# Mutating a minibinder against Immunity protein 53

The target was Immunity protein 53 from Actinomycetes, possibly a single domain of it, and the binder was a helical minibinder of 93 residues.

Target sequence: MDQATARQRWMQQHMTSWLRLAATLRSEGWEAQVTCEAAPVQVEGRLPSGERFYFRARHSDVSLGIGGEDPADIPEWEESESHEEASWLPATDGEAIIRRLALRYAGG

Starting design: RRYYYYYYRRRFSREAAREAYRFLMSDEEFQDLFAEVPDPEANLKAFIILLEYFQDPNDETFEEVKEMLEDLFRKFGLDPDLLERVLALVKRQ

Folding the sequences together gives this model.
């Protein structure tokens, strides 16, 4: 009972936080859609510069793929980082990673 | 014989996640096992680890989830006999 309520509350708060991040990115010119909010976390869309992107956090790995027809399949550019407990990555950590890797793509 | 799994795109289905969630929230055997983990943080993390498995059950995913559960049980000092029971239940599904 208490455990079931705690799981439901966590899922709602976690989903809300990722949806807010996606909305923030969209306000900055991204196309961003949360296609899975946990186990794994998946966000897809386009950078403000127009390239398609695919973000995934799963197990101990977080990656951002950019470019190509489908960056979830074969990206033109991809980088990944180790991250403990990535399958339920907090949106605050996800924001930092997405922005850092997207800047690295733009600077490289 | 080698295990067989279908590799479709690196995308995970939201529908599969919701079905796995409903299964874990309603399955009496898993609920009984979760009840034996009273620490709320450990309980939630165990649930999320199993949620990941049931979205894409296969031998590779099982080994990854097994390692994550072993680490969780070690971190929280949980009973290794309980871990064996959890893993056995996962395999029976």
């Amino acid at each position: 009972m208490d455990q079931a309520t705690a799981r439901q509350r966590w899922m709602q708060q976690h989903m809300t936080s990722w949806l807010r991040l996606a909305a923030t990115l969209r306000s900055e010119g991204w196309e961003a859609q949360v296609t899975c909010e946990a186990a794994p976390v998946q966000v897809e869309g386009r950078l403000p510069s127009g390239e398609r992107f695919y973000f995934r956090a799963r197990h101990s790995d977080v990656s951002l793929g950019i470019g190509g027809e489908d960056p979830a399949d074969i990206p033109e550019w991809e980088e990944s980082e180790s991250h403990e407990e990535a399958s339920w990555l907090p949106a605050t950590d996800g924001e930092a990673i997405i922005r850092r890797l997207a800047l690295r793509y733009a600077g490289g | 014989r080698r295990y067989y799994y279908y590799y479709y795109r690196r995308r995970f289905s939201r529908e599969a996640a919701r079905e796995a969630y409903r299964f874990l929230m309603s399955d009496e055997e898993f609920q009984d096992l979760f009840a034996e983990v009273p620490d709320p943080e450990a309980n939630l993390k165990a649930f999320i680890i199993l949620l990941e498995y049931f979205q894409d059950p296969n031998d590779e995913t099982f080994e990854e989830v097994k390692e994550m559960l072993e680490d969780l049980f070690r971190k929280f000092g949980l009973d290794p006999d309980l871990l064996e029971r959890v893993l056995a239940l996962v395999k029976r599904q």

All structures and binding effects described here were predicted, and none was measured.

The starting binder lay across both helices and strands of the target. Its N-terminal loop, through R10, R11 and F12, ran along the target's strands at Q42, E44, Y54 and R56. Binder helices 1 to 3 gathered around target Q3 and R7. Helix 3 continued over target W10 and W88 and placed binder E52 beside target R58, H59 and S87.

Each design was compared with its parent, the best design up to that point. Mutations always refer to binder residues.

## R10S and F47W

With R10S and F47W, predicted binding was greatly reduced. Binder R10 had made backbone hydrogen bonds to target Y54 and R56 and a salt bridge to E78, while F47 in helix 3 had rested against target R7. Serine cannot form that salt bridge, and tryptophan may have been too bulky. The variant had no reliable pose on which to test either idea.

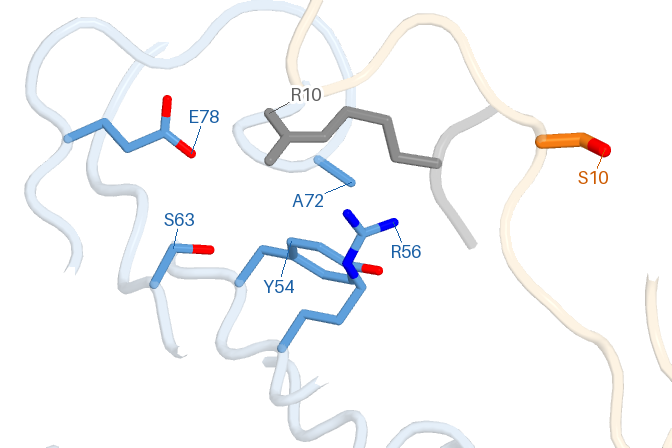
R10S, overlaid on the parent's pose near target Y54, R56 and E78, with the old side chain gray, the new one orange and target residues blue. In every panel, a dashed line is a polar contact in that particular model; the text goes by what most predictions agree on, which may be fewer bonds.

## V37R and T61Q

V37R with T61Q gave much lower predicted affinity. The backbone of binder V37, in a loop, had hydrogen-bonded to target Q3, and T61 in helix 4 had only grazed target R58. The new complex could not be placed with confidence, and these modest contacts do not explain so large a loss.

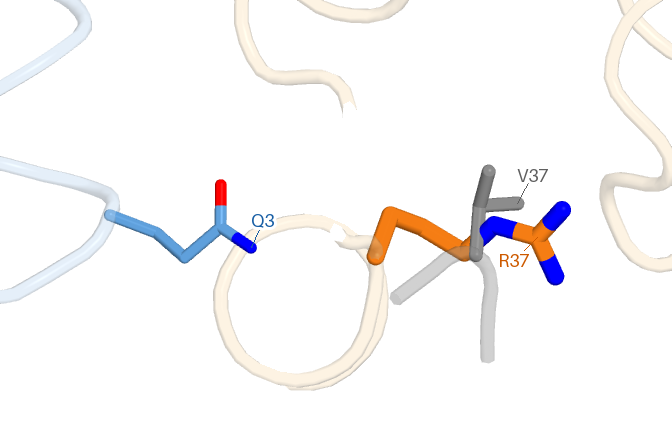
V37R beside target Q3.

## R10K, F47I and E52L

Combining R10K, F47I and E52L sharply reduced predicted binding and left no dependable pose. Lysine kept the loop's positive charge, but isoleucine removed the aromatic ring against target R7. Leucine could replace neither binder E52's salt bridge to target R58 nor its hydrogen bonds to H59 and S87. Any of these changes could have contributed.

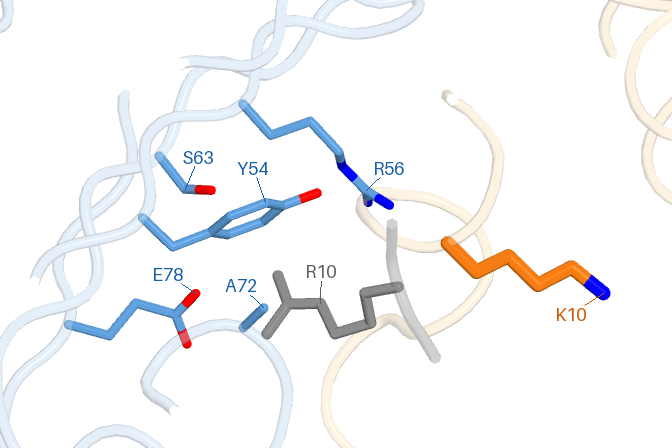
R10K, overlaid on the parent's pose near target Y54, R56 and E78.

## Y7N, R14H and I48L

Predicted binding improved with Y7N, R14H and I48L. Binder position 7 made no stable contact before or after. In helix 1, H14 gave up the arginine's bonds to target E37 and the V34 backbone, and merely brushed T35. L48 packed on target W10 and W88, as isoleucine had. Leucine may fit those rings better, but the contacts do not account for the gain. This design became the parent.

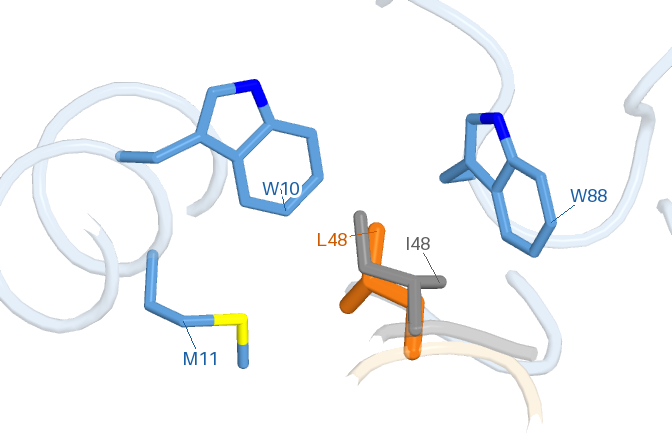
I48L among target W10, M11 and W88.

## K45M, L48I and E52D

The helix 3 mutations K45M, L48I and E52D lowered predicted affinity steeply, and no trustworthy pose emerged. Methionine removed the charge that binder K45 had paired with target E85. Aspartate kept the charge of E52 but may have been too short to reach target R58 and S87. L48I restored the starting residue, so the parent's leucine was lost as well.

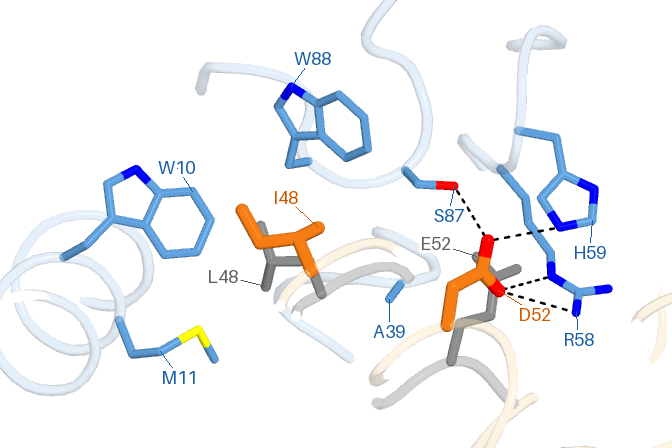
E52D and L48I near target W10, R58, H59, S87 and W88.

## F12L and A17L

For F12L and A17L, predicted affinity was much higher. Binder L12 kept the packing on target P40 and the backbone hydrogen bond to Q42, and also reached R58. In helix 1, L17 packed on target C36, where alanine had made no lasting contact.

The pose shifted. Binder N7, Y8 and R9 gained hydrogen bonds involving the backbone, to target A72, R56 and Y54 respectively, while binder E52 lost its salt bridge to R58 and V37 its bond to Q3. Added nonpolar contact and a better seated loop plausibly explain the gain, though neither leucine was tested alone. Both were carried into the new parent.

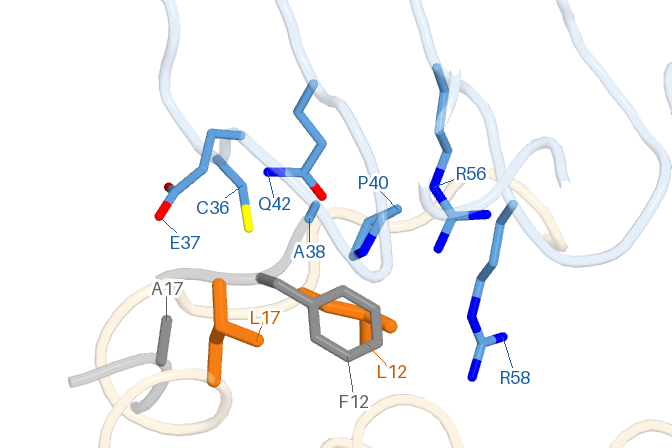
F12L and A17L near target C36, P40, Q42 and R58.

## Y8R, R11K and L48D

Y8R, R11K and L48D together caused a large drop in predicted binding, with no credible pose. Binder Y8 had bonded through its backbone to target R56. R11 had bridged target E44 and D70 while packing on Y54 and A72, an arrangement that lysine may reproduce poorly. Aspartate at binder position 48 put a charge where leucine had met target W10 and W88, which is usually costly.

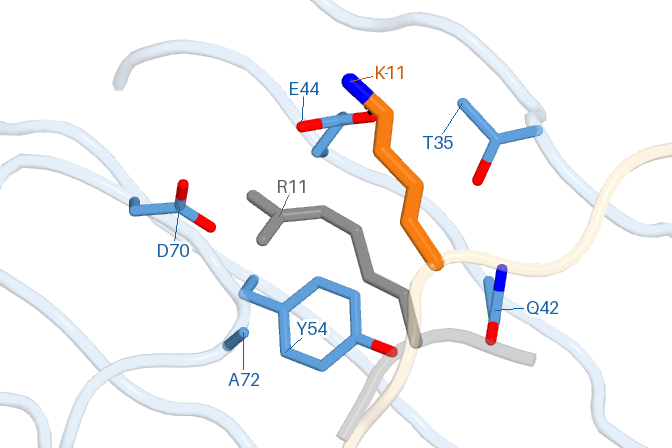
R11K near target E44, Y54, D70 and A72.

## Y8V, N43D and E52M

Predicted binding was reduced by Y8V, N43D and E52M. Binder V8 lost the backbone bond to target R56, and R11 lost its salt bridge to D70. In helix 3, D43 kept its hold on target Q3 and formed a salt bridge with R7. M52 packed on target A39 in place of hydrogen-bonding to H59 and S87. The lost polar contacts apparently outweighed the new ones.

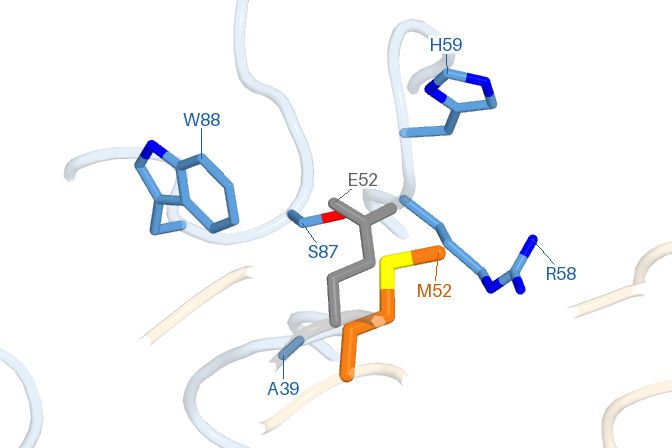
E52M near target A39, H59 and S87.

## R10M, A35Y and K45H

The design with R10M, A35Y and K45H had far lower predicted affinity. Binder M10 packed on target Y54 but lost the backbone bond to R56, and residues 7 to 9 lost their hydrogen bonds too. Y35 in helix 2 gained packing on target Q3, while H45 no longer formed a salt bridge with E85. Removing R10's positive charge from beside target R58 might have seemed helpful, but any benefit was probably swamped as the loop loosened.

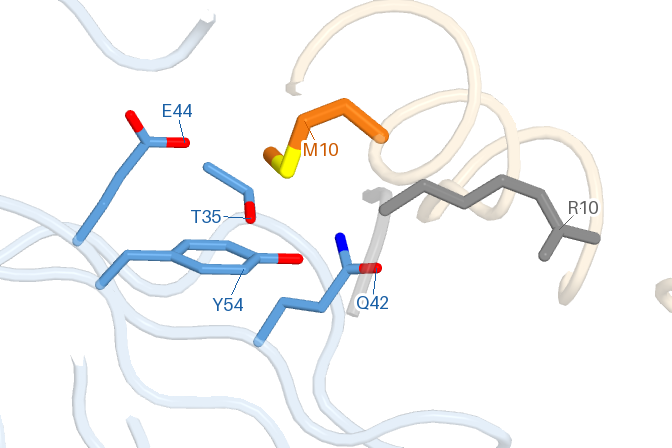
R10M near target Q42, E44 and Y54, with the parent binder overlaid on the new pose.

## R9K, R11A and Q31M

R9K, R11A and Q31M lowered predicted affinity. Binder K9 kept the backbone bonds and the salt bridge to target E78, adding contacts with D61 and S63. A11, however, lost the salt bridges to target E44 and D70 and most of the packing. M31 in helix 2 lost the hydrogen bond to target R7. These two substitutions seem likelier causes than the lysine.

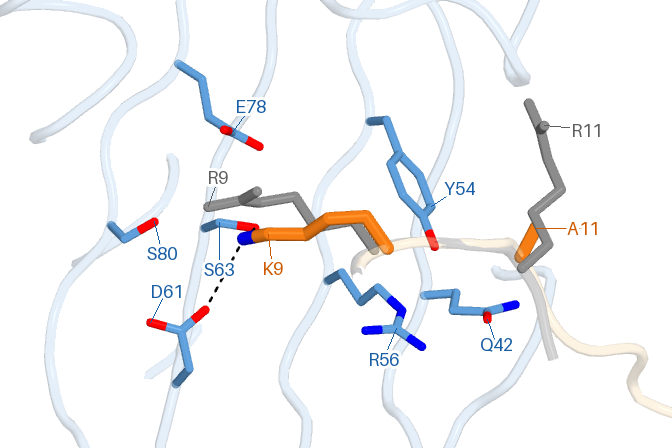
R9K and R11A near target Y54, R56, D61, S63 and E78.

## L12Q and L51I

With L12Q and L51I, predicted binding was reduced. Binder Q12 still met target P40 and Q42 but no longer packed on R58, and binder R9 lost its backbone bond to Y54. Position 51 in helix 3 had no persistent contact with either side chain. A polar amide may suit the surface beside target P40 less well than leucine, although an indirect effect of I51 remains possible.

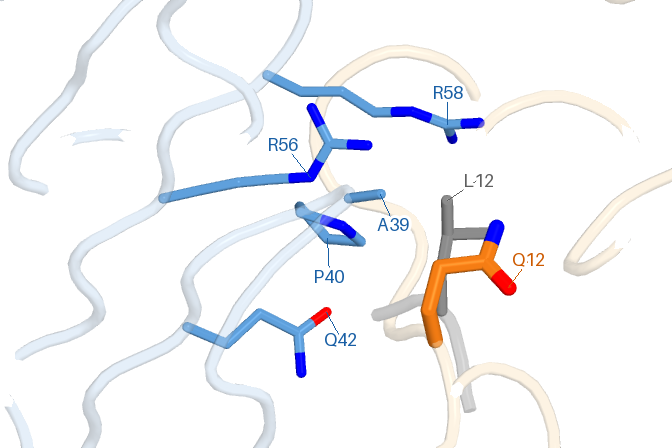
L12Q near target P40, Q42 and R58.

## V37I and A88E

V37I and A88E left predicted binding essentially unchanged. Binder residue 37 only skimmed target Q3 as either valine or isoleucine, and residue 88 in helix 5 made no regular contact with the target. Such peripheral positions would be expected to tolerate change. The parent was kept.

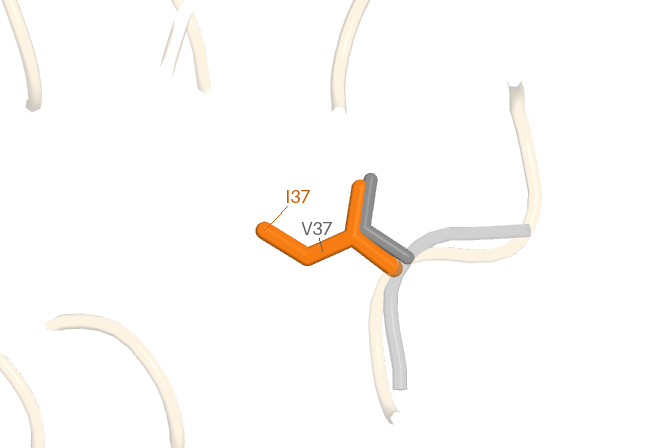
V37I, with no target residue near enough to be drawn.

## S13T and E60M

Predicted affinity fell markedly with S13T and E60M. Neither original residue had held a stable contact. Binder T13 now lightly touched target T35, and M60 in helix 4 packed on target H59, but binder residues 7 to 9 lost their hydrogen bonds to A72, R56 and Y54. A branched side chain at the loop's end may have disturbed its path, though the contacts do not show which mutation was responsible.

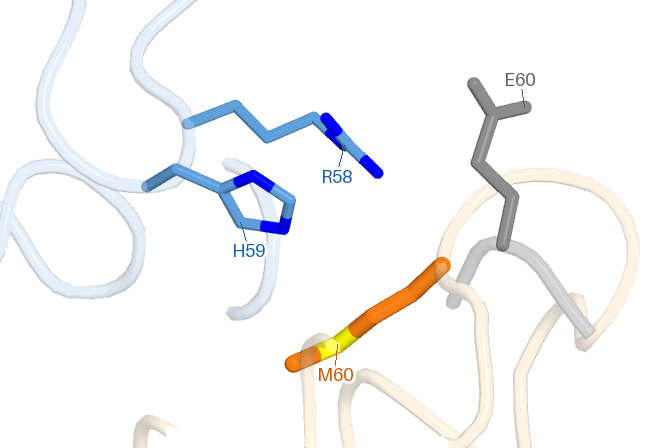
E60M near target R58 and H59, with the parent binder overlaid on the new pose.

## L48M, E52L and D56Y

L48M, E52L and D56Y strongly reduced predicted binding. Binder M48 still packed on target W10 and W88. L52 lay against target A39 and H59 without glutamate's hydrogen bonds, and Y56, in the loop after helix 3, lost aspartate's salt bridge to target R58. The pose moved and the N-terminal loop shed hydrogen bonds, suggesting that the two acids had helped position the whole binder.

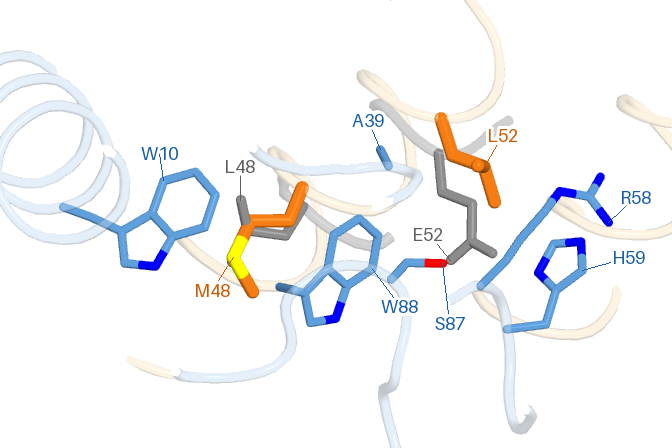
E52L and L48M near target W10, A39, H59 and W88.

## F34M, L44V and D56F

The combination of F34M, L44V and D56F gave much lower predicted affinity and no convincing pose. Binder F34 in helix 2 had packed on target R7, and L44 in helix 3 on R7 and W10. Losing the ring and shortening the leucine could have left gaps there. F56 also removed a negative charge that had paired with target R58.

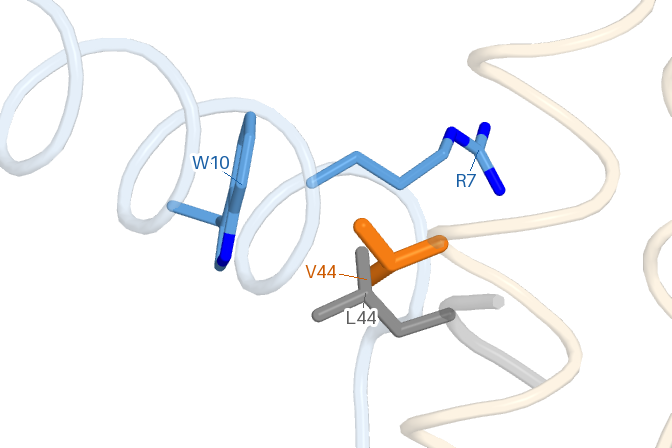
L44V beside target R7 and W10.

## R9Q and E52L

Predicted binding was greatly reduced with R9Q and E52L. Binder Q9 lost arginine's salt bridge to target E78 and its backbone bonds to Y54 and R56, and neighboring Y8 and R11 also lost contacts. L52 again traded hydrogen bonds for packing on target A39 and H59. Lysine had preserved the bonds at position 9, so positive charge may help seat that backbone.

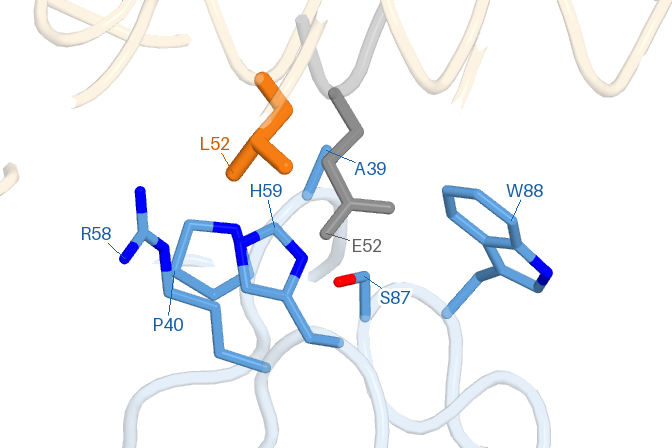
E52L near target A39, R58, H59 and S87.

## The final design and what the target favors

The best design came from the F12L and A17L step and also carried Y7N, R14H and I48L. Its predicted affinity was far higher than that of the start, and its interface was modelled with confidence.

Final sequence: RRYYYYNYRRRLSHEALREAYRFLMSDEEFQDLFAEVPDPEANLKAFLILLEYFQDPNDETFEEVKEMLEDLFRKFGLDPDLLERVLALVKRQ

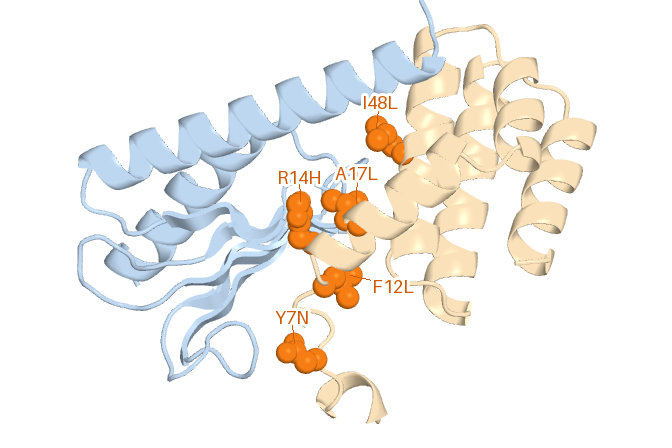
The final complex, with the target pale blue, the binder pale orange and side chains that differ from the start shown as orange spheres.

Because mutations always came in groups, preferences at single positions are inferences. The predictions favor a binder loop whose backbone bonds to target Q42, Y54 and R56. They favor a positive residue at binder position 9 for target E78, and arginine at 11 for target E44 and D70. Every design that replaced binder R10 fared much worse.

Nonpolar contact was favored from leucines at binder positions 12, 17 and 48, facing target P40, C36 and the W10/W88 pair respectively. Around target R7, the best design retained binder F34, L44 and F47 for packing, and Q31 and N43 for hydrogen bonds.

The predictions also favor keeping binder K45 for target E85, E52 for H59 and S87, and D56 for R58. They argue against replacing these charged residues with nonpolar ones, placing a charge against the tryptophans, or gaining a local contact at the cost of the loop's backbone bonds.